# Mutating a minibinder against a phosphoribosyltransferase

The target, a Campylobacteraceae phosphoribosyltransferase or one domain of it: MKFYSFDEFNKDVRKISTQIRDEFSPDAIVGIARGGLSFAHAISNALHLRTIFSINSIHYNENQKLDTIEVFNIPDLTKFRKILLVDDIVDSGESLAEIIEILKRKFPETAFKTAVIFYKSRALVKPDFKINKTDEWINFFWENYECE

The starting binder, 76 residues long: QDYALMTEAFFANYPRFRRLARVGLERVRAGEMSLEEVLEAFMDILAGSEYYRQFVSNEEFREAFRRELERLRREQ

The site includes two target loops, one bearing Lys65, Leu66 and Asp67, the other running from Ser121 to Lys126. Each offers a hydrophobic leucine, positive charge and backbone groups for hydrogen bonding. A target helix adds the acidic Glu94, Glu98 and Glu101. The binder meets this surface mainly through helices 2 and 3 and their adjoining loops.

All structures and binding effects here are computed predictions, with no experimental measurement behind them. Each round mutates the template, meaning the best design so far. Residues belong to the binder unless labelled as the target's.

## Round 1

Is it true that asparagine in place of Leu20, tryptophan in place of Met33, threonine in place of Val38 and phenylalanine in place of Tyr52 weaken predicted binding?

Result: Yes, greatly. No reliable pose emerges. Tyr52 originally meets target Lys65 and Leu66, while the other three surround target Leu124, where added polarity and bulk may spoil a hydrophobic pocket.

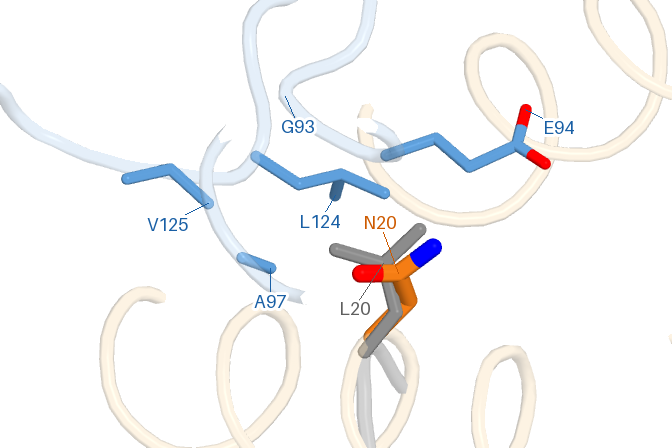
Asparagine in place of Leu20, overlaid on the template's pose near target Glu94 and Leu124, with the old side chain gray, the new orange and target residues blue. The close-ups each come from a single predicted structure, whose polar contacts are dashed; the text follows the consensus of the predictions, so the two can differ.

## Round 2

Would valine in place of Arg19 and isoleucine in place of Tyr52 make the design bind less well?

Result: Yes, less well by prediction. Valine touches target Ala97 and Glu101 but cannot keep arginine's salt bridge to target Glu98. Isoleucine retains target Leu66 but loses target Lys65. A new bridge from Arg22 to target Glu101 apparently cannot compensate.

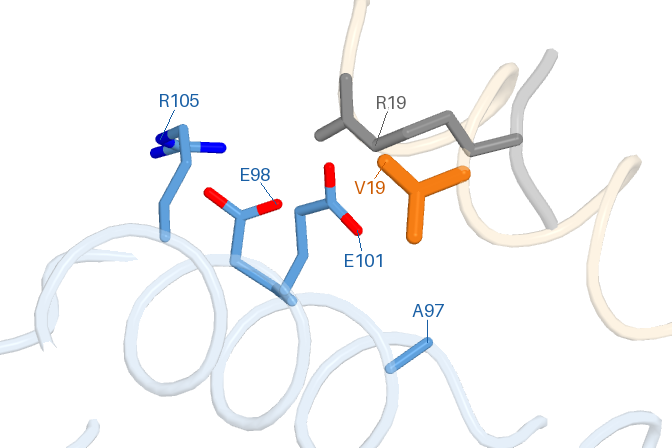
Valine in place of Arg19, with target Ala97, Glu98 and Glu101.

## Round 3

How do arginine in place of Glu8, asparagine in place of Arg27, leucine in place of Met33 and threonine in place of Ala41 alter recognition?

Result: Predicted recognition is about unchanged, and the template stays. Asn27 keeps a backbone hydrogen bond to target Leu124 but loses target Ala123 and Lys126. Perhaps offsetting this, Leu33 reaches target Arg122 and Thr41 hydrogen-bonds to its backbone. Position 8 makes no lasting contact.

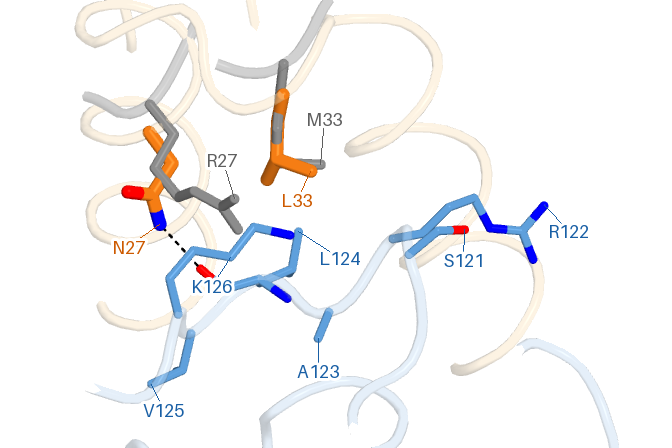
Leucine in place of Met33 and asparagine in place of Arg27, along target Ser121 to Lys126.

## Round 4

Is there any binding benefit from phenylalanine in place of Tyr14 and aspartate in place of Glu37?

Result: Neither benefit nor harm is predicted, so neither is kept. Phe14 still rests on target Leu66, suggesting the hydroxyl is dispensable. Either acid at position 37 only grazes target Arg122.

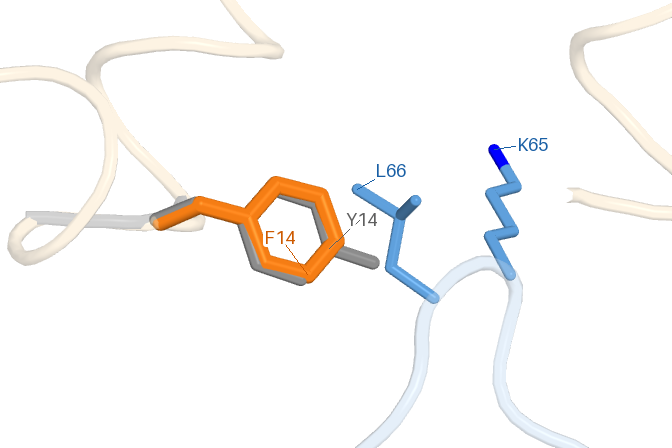
Phenylalanine in place of Tyr14, beside target Lys65 and Leu66.

## Round 5

Good or bad for binding: phenylalanine in place of Tyr3, valine in place of Leu25, arginine in place of Ala41 and phenylalanine in place of Glu60?

Result: Very bad by prediction, with no dependable pose. Of these positions, only Ala41 has a steady partner, target Leu124. A long cation may crowd that spot and repel target Arg122, though the other mutations could disturb the fold.

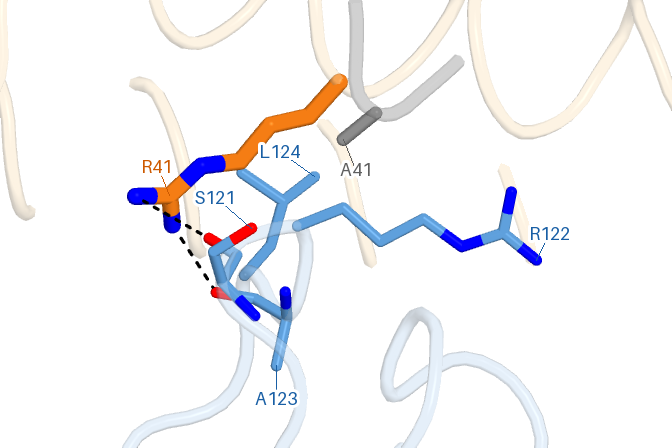
Arginine in place of Ala41, near target Arg122 and Leu124.

## Round 6

A colleague expects poorer binding with lysine in place of Arg16 and alanine in place of Leu20. Does the prediction agree?

Result: Yes, far poorer. The new contacts are uncertain. In the template, Arg16 bonds to target Glu94 and the target Asp67 backbone, while Leu20 spans target Glu94 and Leu124. Lysine lacks arginine's branched hydrogen-bonding group, and alanine may leave a cavity.

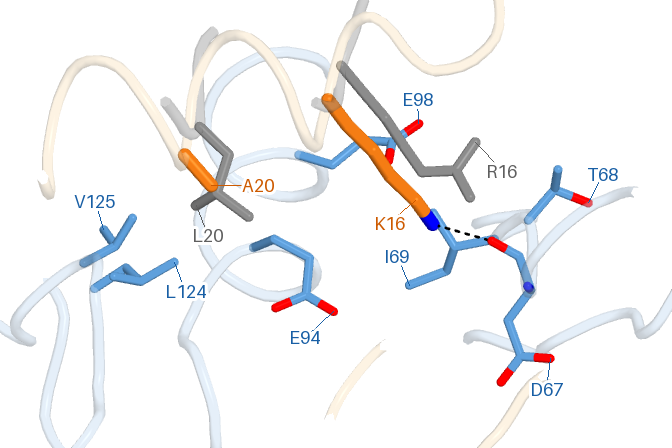
Lysine in place of Arg16 and alanine in place of Leu20, with target Asp67, Glu94 and Leu124.

## Round 7

Would lysine in place of Leu20 and leucine in place of Asp44 weaken binding?

Result: Yes, predicted binding falls sharply, and no trustworthy pose remains. Lysine may bury a charge beside target Leu124, and leucine cannot reproduce Asp44's salt bridge to target Arg122.

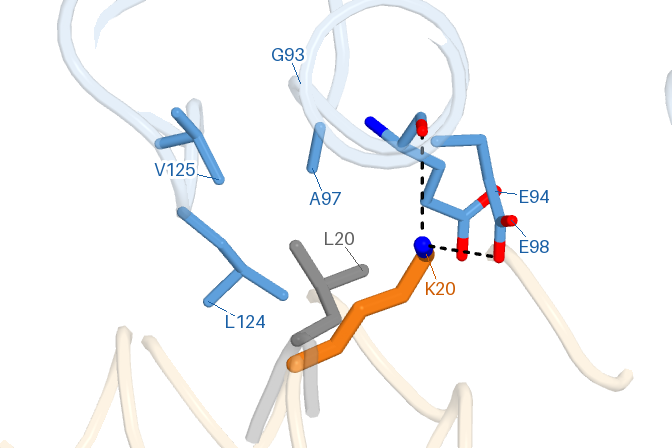
Lysine in place of Leu20, near target Glu94 and Leu124.

## Round 8

How do arginine in place of Pro15 and arginine in place of Val23 alter recognition?

Result: Predicted recognition worsens. Position 15 has no steady partner either way. Val23 sits against target Val125, whereas arginine merely brushes the surrounding nonpolar patch, probably a poor match for its charge. Arg27 also loses its hydrogen bond to target Leu124.

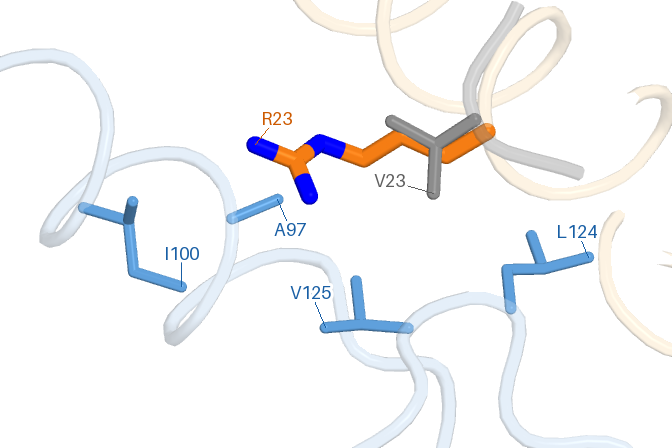
Arginine in place of Val23, with target Ala97, Ile100, Leu124 and Val125.

## Round 9

Is there any binding benefit from methionine in place of Phe17 and aspartate in place of Glu37?

Result: Yes, a predicted benefit, and both enter the template. Met17 keeps the ring's partners, target Leu66 and Glu94, while Arg16 and Ile45 gain packing against that glutamate. Asp37 still only grazes target Arg122, and Arg27 loses its bond to target Leu124. Flexible methionine may let helix 2 settle more snugly, although it is never tested alone.

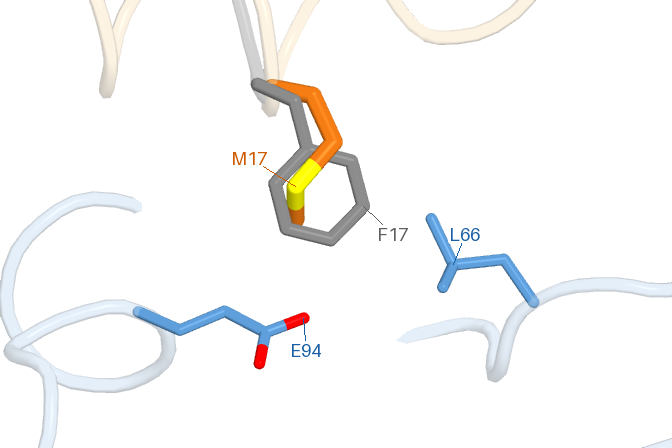
Methionine in place of Phe17, with target Leu66 and Glu94.

## Round 10

Good or bad for binding: methionine in place of Arg16 and glutamine in place of Ser49?

Result: Very bad, as modelled. Methionine preserves packing but forfeits the salt bridge to target Glu94 and the hydrogen bond to target Asp67. Position 49 shifts its backbone partner from target Lys65 to target Asp67, which apparently does not make up the loss.

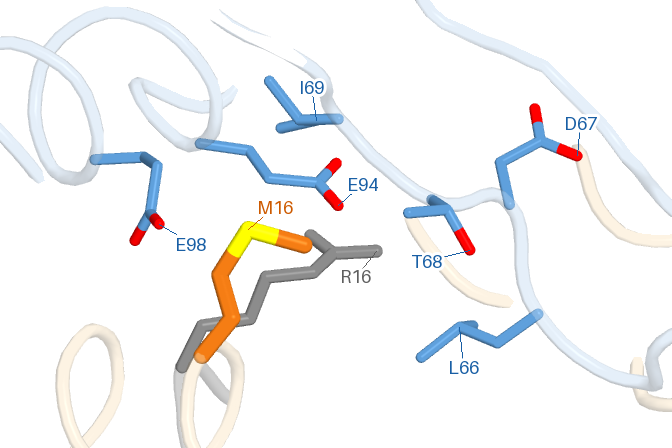
Methionine in place of Arg16, near target Asp67, Ile69 and Glu94.

## Round 11

Is it true that isoleucine in place of Arg27 and glutamate in place of Asp37 give poorer binding?

Result: Yes, a large loss is predicted. Isoleucine leans on target Leu124, giving up arginine's backbone hydrogen bond to target Ala123 and its contact with target Lys126. Met33 loses target Leu124. Position 37 remains marginal, so position 27 is the likelier cause.

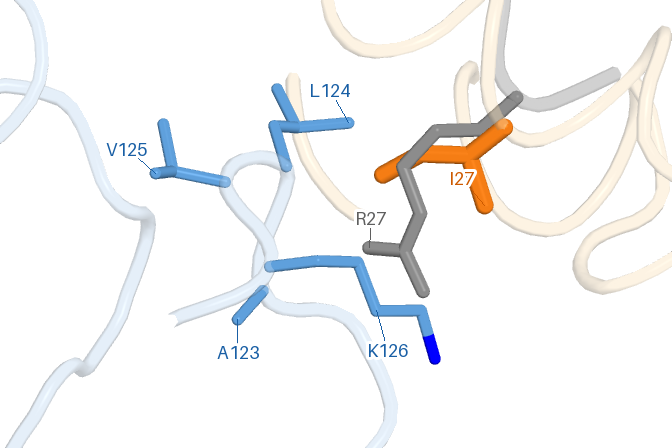
Isoleucine in place of Arg27, along target Ala123 to Lys126.

## Round 12

Would glutamate in place of Asn13, phenylalanine in place of Tyr14, leucine in place of Met33 and alanine in place of Glu70 make the design bind less well?

Result: No, it is predicted to bind better, and all four enter the template. Phe14 keeps target Leu66, Leu33 keeps target Leu124, and Asp37 takes over methionine's contact with target Arg122. Glu13 skims target Lys65, possibly adding charge attraction, while position 70 has no steady contact. No single mutation can be credited.

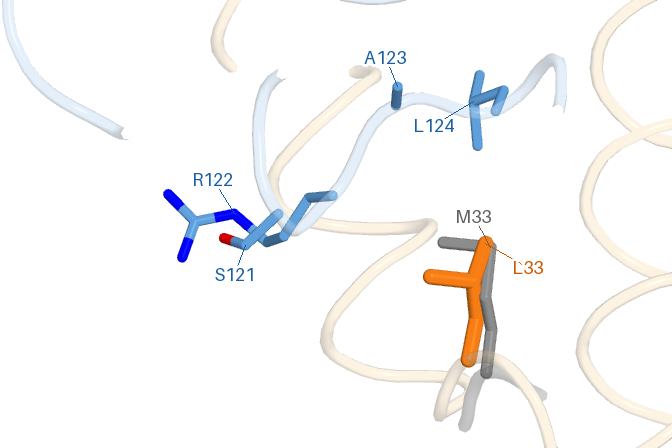
Leucine in place of Met33, beside target Arg122 and Leu124.

## Round 13

How do tryptophan in place of Arg16, phenylalanine in place of Val23, glutamine in place of Arg27 and alanine in place of Tyr52 alter recognition?

Result: Predicted recognition worsens greatly, and the binder cannot be placed with confidence. Tryptophan cannot form the salt bridge to target Glu94, phenylalanine may crowd target Val125, glutamine may miss target Ala123, and alanine offers target Leu66 little surface.

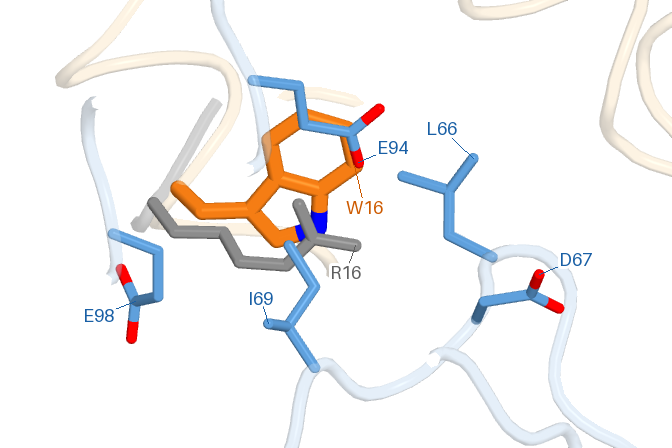
Tryptophan in place of Arg16, overlaid on the template's pose near target Asp67 and Glu94.

## Round 14

Is there any binding benefit from histidine in place of Arg16 and glutamate in place of Arg27?

Result: None; they are a large predicted liability. Shorter histidine scarcely reaches target Glu94 and loses target Asp67. Glu27 still touches target Lys126 but drops the bond to target Ala123, and Glu32 loses its salt bridge to that lysine.

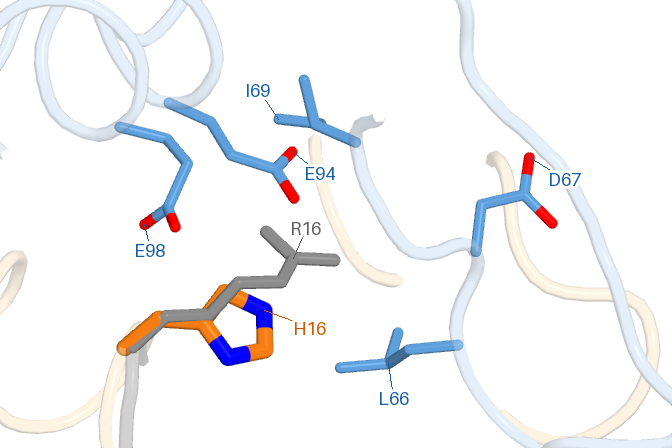
Histidine in place of Arg16, with target Asp67, Glu94 and Glu98.

## Round 15

Good or bad for binding: asparagine in place of Val23 and threonine in place of Ala41?

Result: Neither, by prediction, so the template stands. Asn23 loosens contact with target Val125. Thr41 keeps target Leu124, reaches target Ser92 and hydrogen-bonds to the target Arg122 backbone. Gains and losses may cancel.

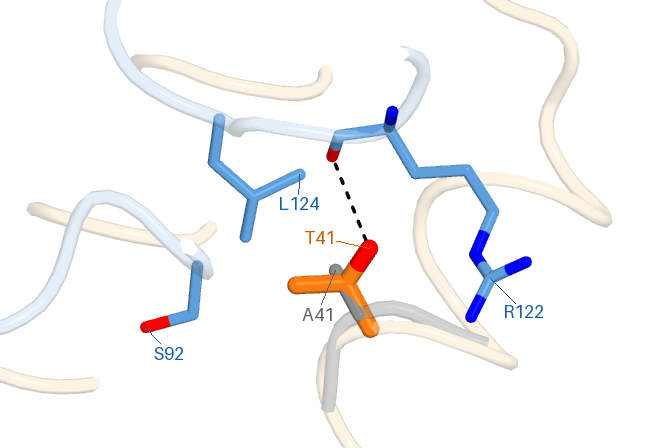
Threonine in place of Ala41, with target Ser92, Arg122 and Leu124.

## Round 16

Is it true that lysine in place of Arg19, lysine in place of Arg27, proline in place of Ser49 and phenylalanine in place of Tyr52 weaken binding?

Result: Yes, the predicted loss is large, leaving no convincing pose. The lysines preserve charge but perhaps not arginine's reach to target Glu98 and Ala123. Proline stiffens the loop and cannot donate a hydrogen bond to target Lys65.

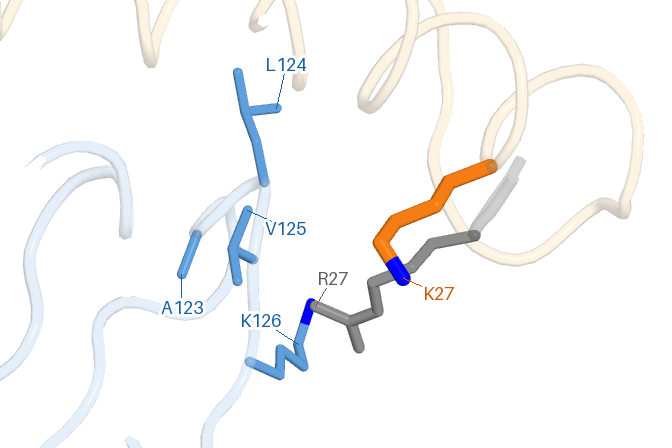
Lysine in place of Arg27, near target Ala123 and Lys126.

## Round 17

Would tyrosine in place of Leu33 and aspartate in place of Glu40 make the design bind less well?

Result: Yes, far less well by prediction. The contacts do not readily explain this: Tyr33 keeps target Leu124 and adds backbone hydrogen bonds to target Ser121 and Ala123. Asp40 still meets target Arg122, although Asp37 no longer does.

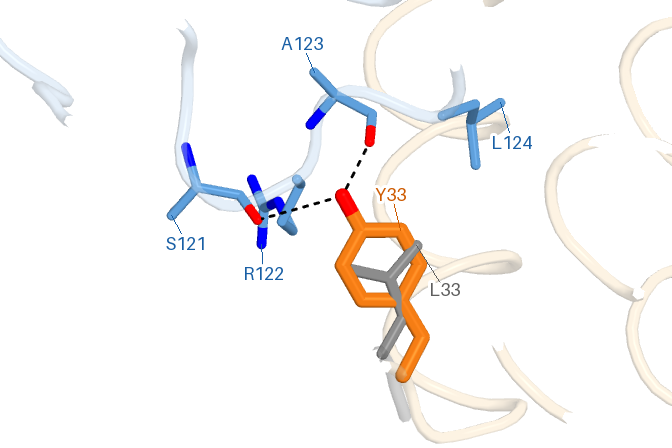
Tyrosine in place of Leu33, along target Ser121 to Leu124.

## Round 18

How do asparagine in place of Glu32, methionine in place of Val38, valine in place of Ile45 and threonine in place of Ser49 alter recognition?

Result: Predicted recognition worsens sharply. Asn32 loses the salt bridge to target Lys126, Val45 falls short of target Ser92, and Thr49 touches target Lys65 without hydrogen bonding. Larger Met38 retains target Leu124 but may displace Leu33 and Phe42, which both lose it.

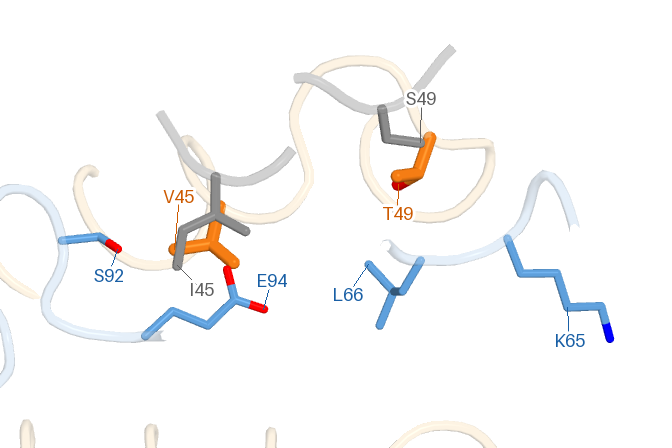
Threonine in place of Ser49 and valine in place of Ile45, with target Lys65, Leu66, Ser92 and Glu94.

## Round 19

Is there any binding benefit from tyrosine in place of Phe14, histidine in place of Arg16, serine in place of Ala41 and glutamate in place of Tyr51?

Result: None; a large loss is predicted. His16 hydrogen-bonds to target Glu94 but loses the salt bridge and the bond to target Asp67. Glu51 hardly meets target Lys65. New backbone hydrogen bonds, from Tyr14 to target Leu66 and Ser41 to target Arg122, seem insufficient compensation.

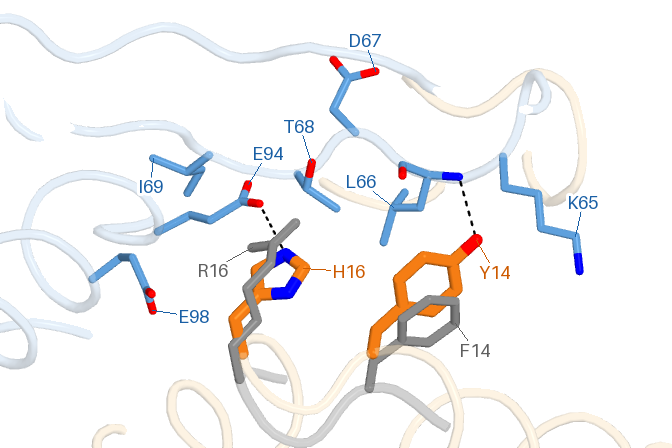
Histidine in place of Arg16 and tyrosine in place of Phe14, with target Leu66, Asp67 and Glu94.

## What the predictions favor

The best design carries Met17 and Asp37 from round 9, plus Glu13, Phe14, Leu33 and Ala70 from round 12. Its interface is confidently modelled, and it is predicted to bind far better than the start.

Its sequence: QDYALMTEAFFAEFPRMRRLARVGLERVRAGELSLEDVLEAFMDILAGSEYYRQFVSNEEFREAFRRELARLRREQ

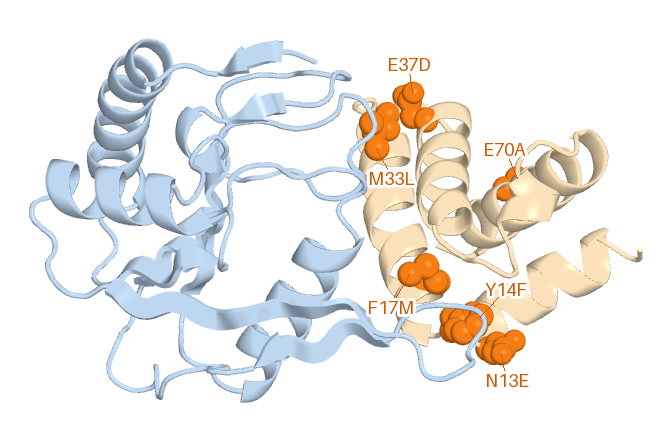
The final complex, target pale blue and binder pale orange, with side chains that differ from the start as orange spheres.

The predictions favor hydrophobic cover for both target leucines: Phe10, Phe14, Met17 and Tyr52 around target Leu66, and Leu20, Leu33, Val38, Ala41 and Phe42 around target Leu124. Val23 and Ile45 extend the packing to target Val125 and Ser92.

They also favor arginine at positions 16 and 19 for target Glu94 and Glu98, an acid at 32 for target Lys126, and hydrogen bonds from Arg16, Arg27 and Ser49 to the target backbone. Asparagine at 27, which keeps such a bond, and threonine at 41 appear tolerated.

Because mutations always come in groups, individual preferences remain inferences. Still, every variant replacing Arg16 or Leu20 fares far worse. The predictions favor keeping both, avoiding extra bulk or buried charge around target Leu124, and not trading established salt bridges for new hydrogen bonds.